# Side-chain replacements in a nanobody against a Streptomycetaceae PIN domain protein

Target, a PIN domain-containing protein: MKVVVYDTGMLMALVSQDRRAHTLHKGFVAAGGHQPIVPGPALSQAWRTSPKTAYAWKRLLADVVVYPGARTRVITDQVPRCLSCAGGMTIESWKTIGDMIGTAALPPKKRPDPVDVLAVFVAAAHGGGSVLTSDADDIEAYAATLSGVDVAAVRI

Starting nanobody: QVQLVESGGGLVQPGGSLRLSCVDSRSLDGTLRMNWYRQAPGKERELVAALLYNGNTEYADSVKGRFTISRDNAKNTVYLQMRDLKPEDTAVYYCNLARAIGAGLGPWGQGTQVTVSS

Computed backbone of the complex, before any changes:
């Protein structure tokens, strides 16, 4: 099944109460497929301890799976465990991300963001899907380094 | 142009076994996900089995316990071992590799026909 993966920009939009980001998030959660996936490093880039965002983070993290890892809170018959998320990264998968970085067609002086590349990798490893991102052109460039799987950018 | 080559199909009686092979000229290193799909006449192509980069597998409910996906890196080959075959397994089977590096063509190959009939 197609999955949705959130990059750092999507996380920032959600905790800042962006209306479009919240509408998309609620739709993905309500659809009942795979929970939205958050790459661990994207969480690290976005997370800051703050009373101002604590509730928004608590709600968001209850709805998503942080990759790698099992579901964050509750596993039920209606929300099955994803073995792909639980398996994690290997030396070979990190090398694959390096190769995606090395072949991505970015503007000449723009440096790749390995966290966004990981988001594309995670979507591809689940059989394809969408990355919700503020950097859609970059995500599309990373996705173009892959064959045999479709990963699309959804701009937020 | 790089193509995936499926083989190992054929005519088999119900309850029989077949092993499908998918050969790529390139190393399987760097493959994120290896898939077997099938398409019966008049039906949509469906995922049958997947082997992920981390060794995890996924199977369609209709084939769990009967089919096994595996790989042989030395031969650049992905396998689908099919046991206890049923008439409803009759289809053209296709393999598909999700890969990085060289963004080569990822079109479907010709597939291999599996026919389960008395």
């Amino acid at each position: 099944m197609k999955v949705v993966v959130y990059d750092t920009g999507m996380l920032m939009a959600l905790v800042s109460q962006d209306r479009r980001a919240h509408t998309l998030h609620k739709g993905f959660v309500a659809a009942g497929g795979h929970q939205p996936i958050v790459p661990g490093p994207a969480l690290s880039q976005a997370w800051r301890t703050s009373p101002k965002t604590a509730y928004a983070w608590k709600r968001l993290l209850a709805d998503v799976v942080v990759y790698p890892g099992a579901r964050t809170r509750v596993i039920t018959d209606q929300v099955p465990r994803c073995l792909s998320c639980a398996g994690g990264m290997t030396i070979e998968s990190w090398k694959t991300i390096g190769d995606m970085i090395g072949t991505a067609a970015l503007p000449p002086k723009k440096r790749p963001d390995p966290v966004d590349v990981l988001a594309v990798f995670v979507a591809a490893a689940h059989g394809g899907g969408s990355v919700l991102t503020s950097d859609a052109d970059d995500i599309e460039a990373y996705a173009a380094t892959l064959s045999g799987v479709d990963v699309a950018a959804v701009r937020i | 142009q790089v193509q995936l080559v499926e083989s190992g199909g054929g005519l088999v009686q119900p309850g029989g076994s077949l092993r499908l092979s998918c050969v790529d000229s390139r190393s399987l290193d760097g493959t994120l996900r290896m898939n077997w799909y099938r398409q019966a006449p008049g039906k949509e192509r469906e995922l049958v089995a997947a082997l992920l980069y981390n060794g995890n597998t996924e199977y369609a409910d209709s084939v769990k316990g009967r089919f096994t996906i595996s790989r042989d890196n030395a031969k650049n080959t992905v396998y689908l071992q099919m046991r206890d075959l049923k008439p409803e397994d009759t289809a053209v089977y296709y393999c598909n590799l999700a890969r990085a590096i060289g963004a080569g063509l990822g079109p479907w190959g010709q597939g291999t026909q599996v026919t389960v009939s008395s």

The target site combined helical residues, including S93, F121 and A125, with loops at A86 to T90 and L146 to V149. The nanobody's CDR1 sat near target F121 and A125, CDR2 followed the stretch from L83 to S93, and CDR3 reached D99 and the S147 loop. Numbering is sequential along each chain and follows no antibody scheme. All structures and binding effects here were computed, and none was measured.

## Round 1: R33->Y

Binder R33, in CDR1, hydrogen-bonded to the target's A125 backbone and lay against H126 and G127. With tyrosine there, the design ranked far worse, so arginine stayed. The variant could not be placed reliably on the target. A rigid ring probably could not follow arginine's path to the backbone.

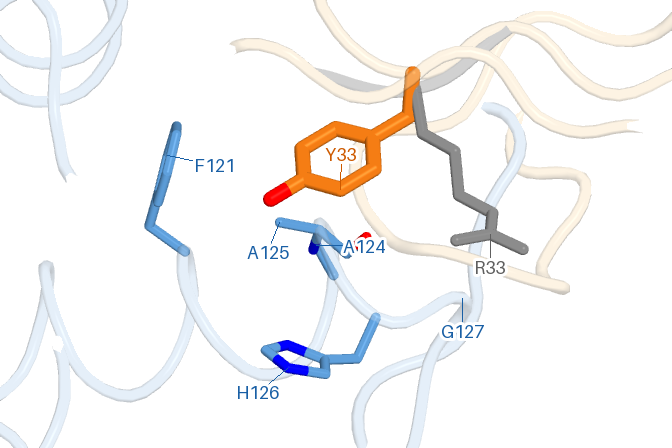
R33->Y laid onto the earlier pose near target A125, H126 and G127, with the old side chain gray, the new one orange and target residues blue. These views use one predicted model apiece and draw its polar contacts as dashes; the text goes by what most predictions agree on, which may be fewer bonds.

## Round 2: R33->K

Lysine offered another positive side chain where binder R33 met the target's A125 backbone. Predicted affinity was far lower, and the replacement was dropped. No dependable binding arrangement emerged. Charge alone was apparently insufficient, suggesting a need for arginine's longer reach or its flat, hydrogen-bonding guanidinium group.

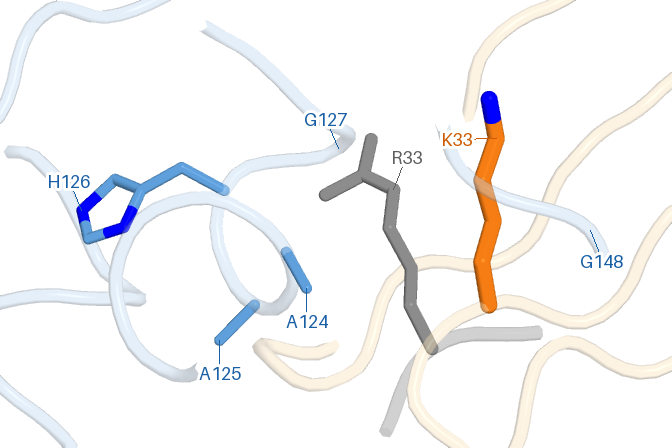
R33->K beside target A125, H126 and G127.

## Round 3: E58->G

Glycine replaced binder E58, a CDR2 residue hydrogen-bonded to target S84. The design ranked about the same, and glutamate was retained. G58 had no lasting contact. Elsewhere, binder A100 met target M100 and the binder's G102 backbone bonded to target S147, while binder L32 left target T96. Either the S84 bond mattered little or these shifts offset its loss.

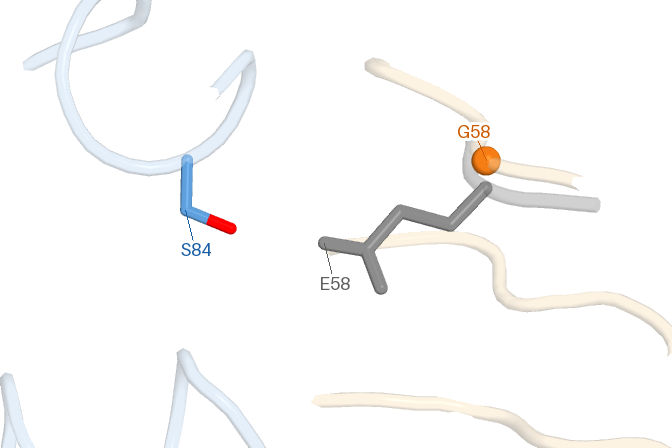
E58->G beside target S84.

## Round 4: A100->G

Binder A100, in CDR3, only grazed target T96, M100, T145 and L146. The glycine variant was expected to be a stronger binder and became the best design so far.

The backbones of binder G100 and G102 now both hydrogen-bonded to target T145, and binder I101 settled against target M100 and T103, although binder L32 lost target T96. Glycine has no methyl group and allows more backbone angles, which probably let the loop lie closer to the target.

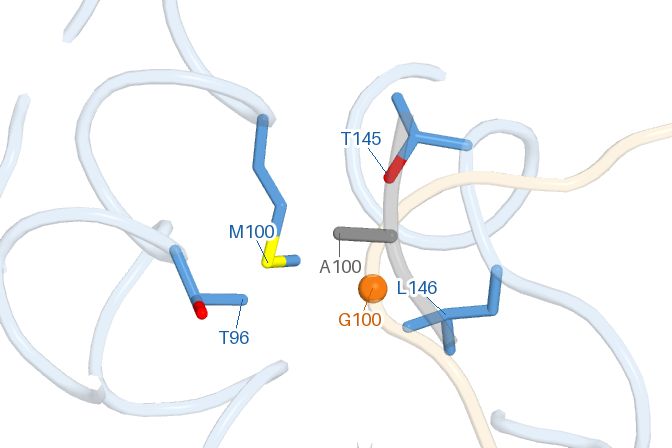
A100->G among target T96, M100, T145 and L146.

## Round 5: G102->L

Leucine replaced binder G102, whose backbone in CDR3 bonded to that of target T145. This was expected to hurt greatly, so glycine remained. The complex was too uncertain to read contacts from, but a bulky side chain may have crowded the loop's close approach.

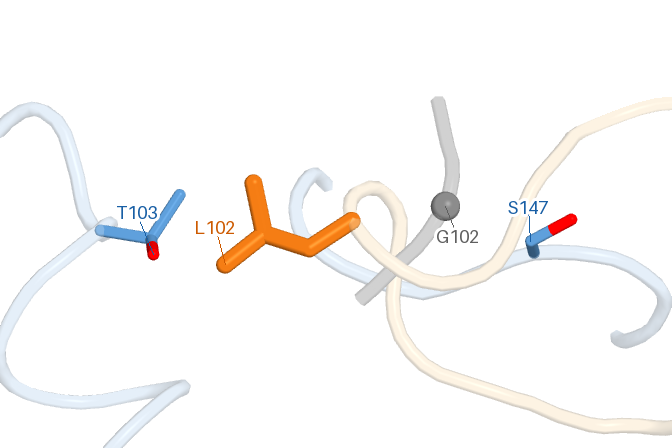
G102->L laid onto the earlier pose near target T103 and S147.

## Round 6: Y53->F

Binder Y53, in CDR2, rested against target M89, S93, F121 and A125 and hydrogen-bonded to Y67 and the G88 backbone. With phenylalanine, which lacks the hydroxyl, predicted affinity was higher, and F53 was carried forward alongside G100.

The ring kept its packing and gave up the hydrogen bonds. Binder N54 and N56 gained bonds to the target's A86 backbone, while N54 lost contact with G87. Burying a hydroxyl means stripping away its water, and tyrosine's bonds may not have repaid that cost. The new bonds nearby may also have contributed.

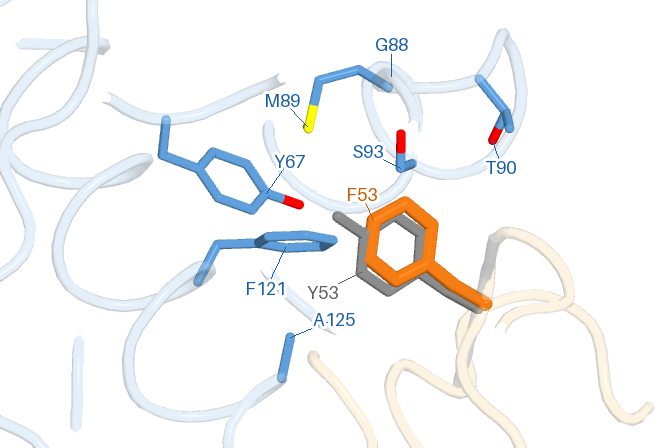
Y53->F among target Y67, G88, M89, S93, F121 and A125.

## Round 7: N96->P

At the start of CDR3, binder N96 hydrogen-bonded to the target's G148 backbone. The proline variant ranked far worse and was discarded. Its position on the target was unresolved. Proline cannot donate a hydrogen bond and restricts the backbone, so it may have both removed the bond and distorted the base of the loop.

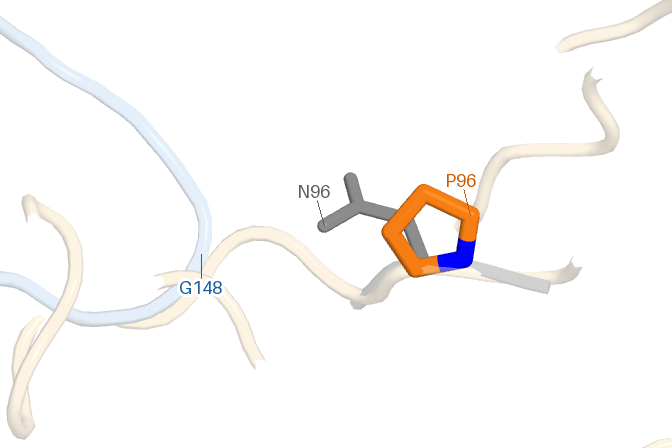
N96->P laid onto the earlier pose near target G148.

## Round 8: L32->I

Binder L32, in CDR1, leaned on target F121 and A124. Replacing it with isoleucine was expected to help, and I32 joined F53 and G100 in the best design so far. It kept those contacts and added target A125. Isoleucine is the same size as leucine but branches nearer the backbone, a shape that probably fitted this hydrophobic patch more snugly.

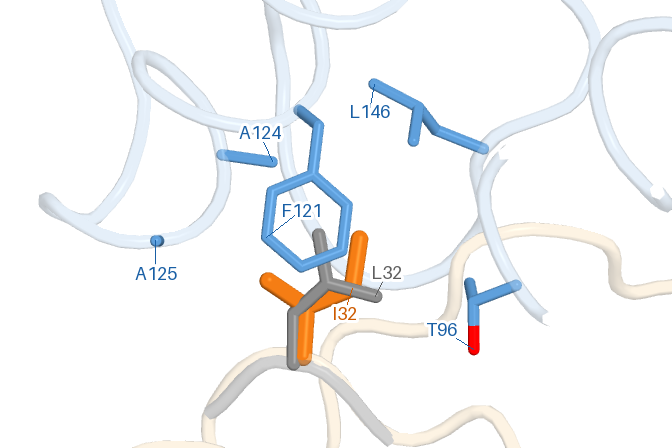
L32->I beside target F121, A124 and A125.

## Round 9: L105->Y

Tyrosine replaced binder L105, a CDR3 residue in glancing contact with target S147. Predicted affinity was essentially unchanged, and leucine stayed. Y105 merely brushed target G148, so this position was probably too peripheral for either side chain to contribute much.

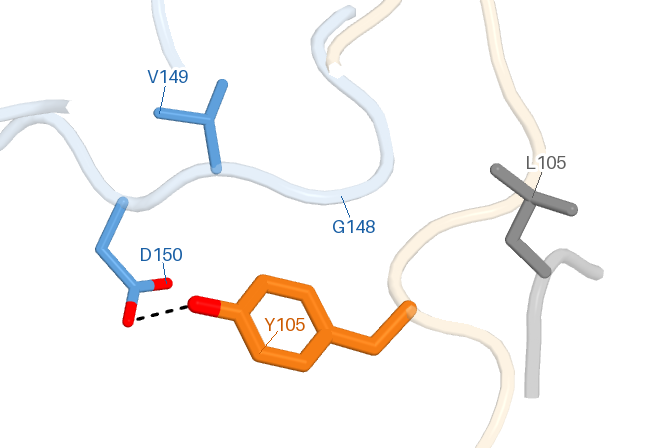
L105->Y near target G148, V149 and D150, with the old binder laid onto the new pose.

## Round 10: I32->W

Binder I32 sat against target F121, A124 and A125. With tryptophan in its place, the design was expected to be a much weaker binder, and isoleucine was kept. No trustworthy placement was found. The double ring was probably too large for a space that accommodated leucine and isoleucine.

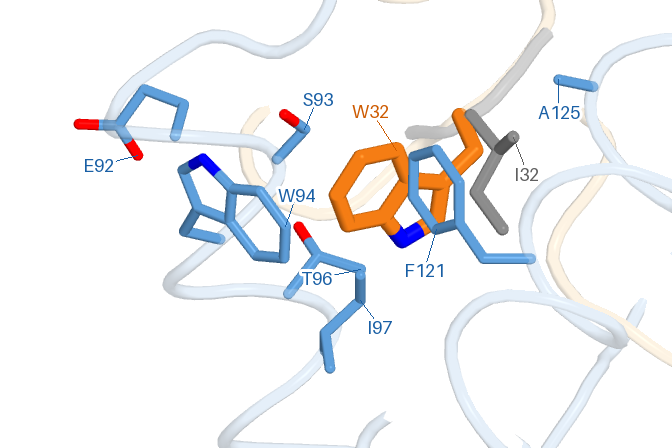
I32->W laid onto the earlier pose near target S93, T96, F121 and A125.

## Round 11: G102->P

Proline replaced binder G102 at its backbone bond with target T145. The design ranked far worse and was set aside.

P102 only skimmed target S147. Binder I101 took up a backbone bond with target T145 but left D99, binder G100 lost its own bond to T145, and binder I32 gained target T96. Proline lacks a backbone NH, which plausibly forced this rearrangement. Together with the leucine result, this suggested that the position needed glycine's small size and flexibility.

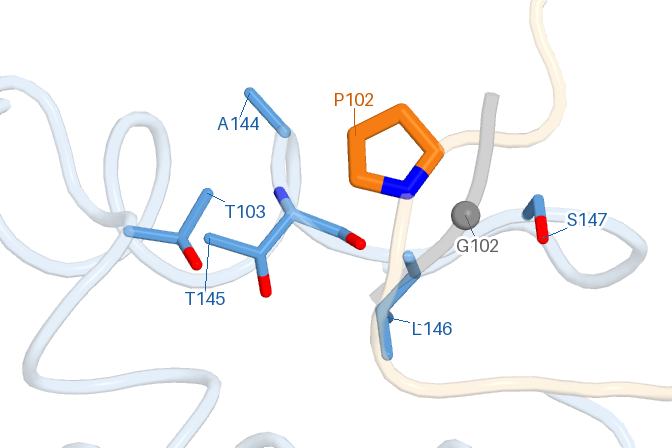
G102->P near target T103, T145 and S147.

## Round 12: R33->L

Leucine put a shorter, nonpolar side chain where binder R33 engaged target A125, H126 and G127. Predicted affinity was much lower, so arginine remained.

L33 made only faint contact with target A124 through G127. In CDR2, binder N54 and N56 lost their bonds to target A86, and binder E58 lost its bond to target S84. Arginine may therefore have helped hold the neighboring loop against the target too.

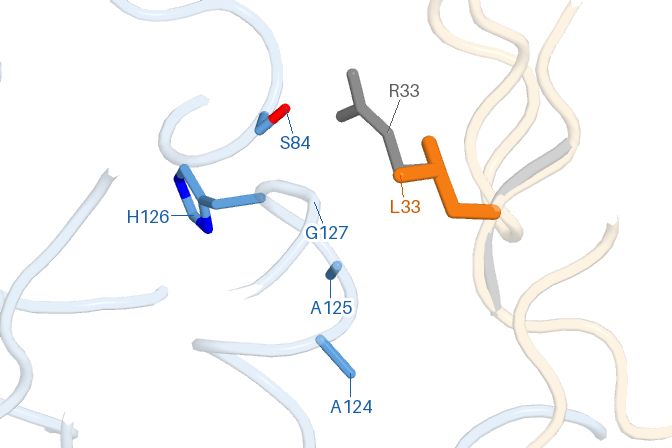
R33->L with target S84 and A124 through G127.

## Round 13: F53->S

Serine replaced binder F53, whose ring nestled among target M89, S93, F121 and A125. The replacement was expected to hurt badly and was not kept. The variant's binding geometry was uncertain, but a small polar side chain probably left this largely hydrophobic pocket unfilled.

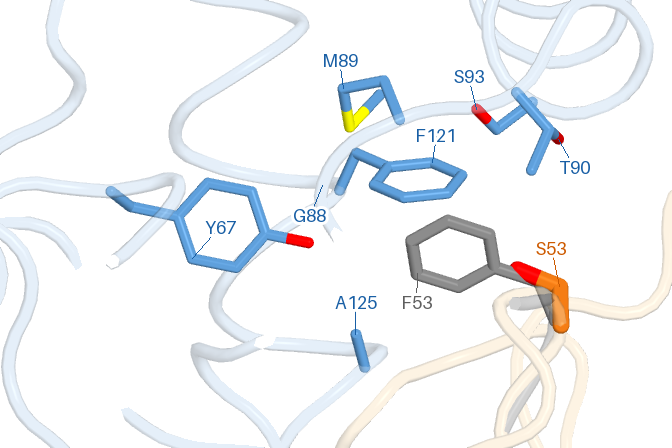
F53->S laid onto the earlier pose among target M89, S93, F121 and A125.

## Round 14: R33->F

Phenylalanine replaced binder R33, which bonded to the target's A125 backbone and ran alongside H126 and G127. The design ranked far worse, leaving the best design so far unchanged. It gave no reliable contacts to inspect. As with tyrosine, aromatic bulk apparently could not substitute for arginine's reach and bonding geometry.

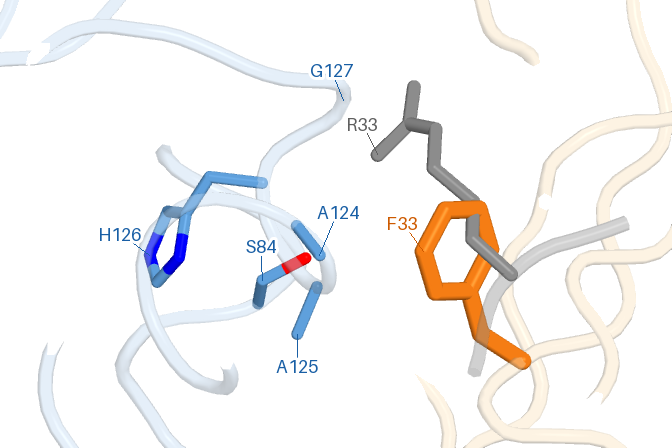
R33->F near target A125, H126 and G127.

## Round 15: F53->W

Tryptophan enlarged the ring at binder F53, amid target M89, S93, F121 and A125. The variant was expected to be a far weaker binder, so phenylalanine stayed.

W53 still touched target S93, F121 and A125, traded M89 for Y67, and bonded to the G88 backbone. However, binder N54 lost its bonds to target A86 and G88, and binder R33 lost contact with target H126. The larger ring probably made room for itself by displacing its neighbors.

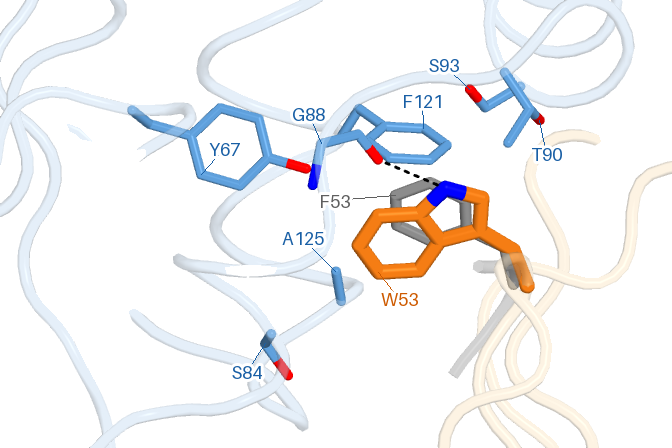
F53->W among target Y67, G88, S93, F121 and A125.

## The final design: L32->I, Y53->F and A100->G

The best design overall came from round 8: QVQLVESGGGLVQPGGSLRLSCVDSRSLDGTIRMNWYRQAPGKERELVAALLFNGNTEYADSVKGRFTISRDNAKNTVYLQMRDLKPEDTAVYYCNLARGIGAGLGPWGQGTQVTVSS

It ranked far better than the starting nanobody, and its interface was predicted with confidence.

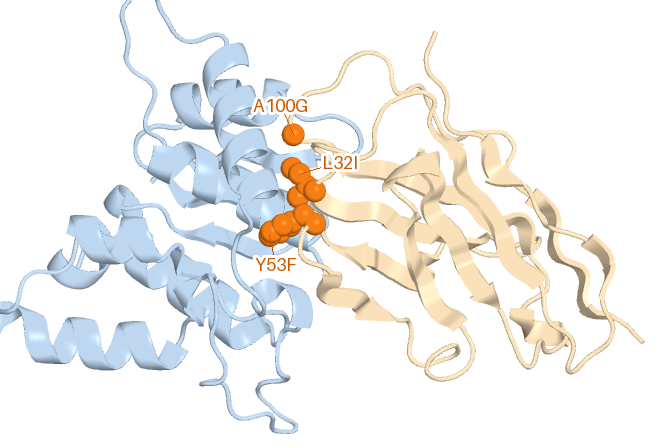
The whole final complex, with the target pale blue, the binder pale orange and the side chains that differ from the start as orange spheres.

## What this target wants from a binder

The predictions favored closely fitted hydrophobic side chains around target F121 and A125: isoleucine at binder position 32 and phenylalanine at 53. Tryptophan at either position, or serine at 53, sharply lowered predicted affinity.

They also favored hydrogen bonds to the target's backbone. Binder R33 reached target A125, and lysine, leucine, phenylalanine and tyrosine all ranked far worse there. Binder N54 and N56 bonded along target L83 to G88, though neither was replaced to test its contribution. Binder N96 held target G148, and proline was strongly disfavored in its place.

In CDR3, the predictions favored glycine at 100 and 102, with the backbone bonding to target T145 and binder I101 resting on target D99, M100 and T103. They argued against bulk or rigidity at 102. Binder positions 58 and 105 each tolerated the one replacement tried, with no predicted gain.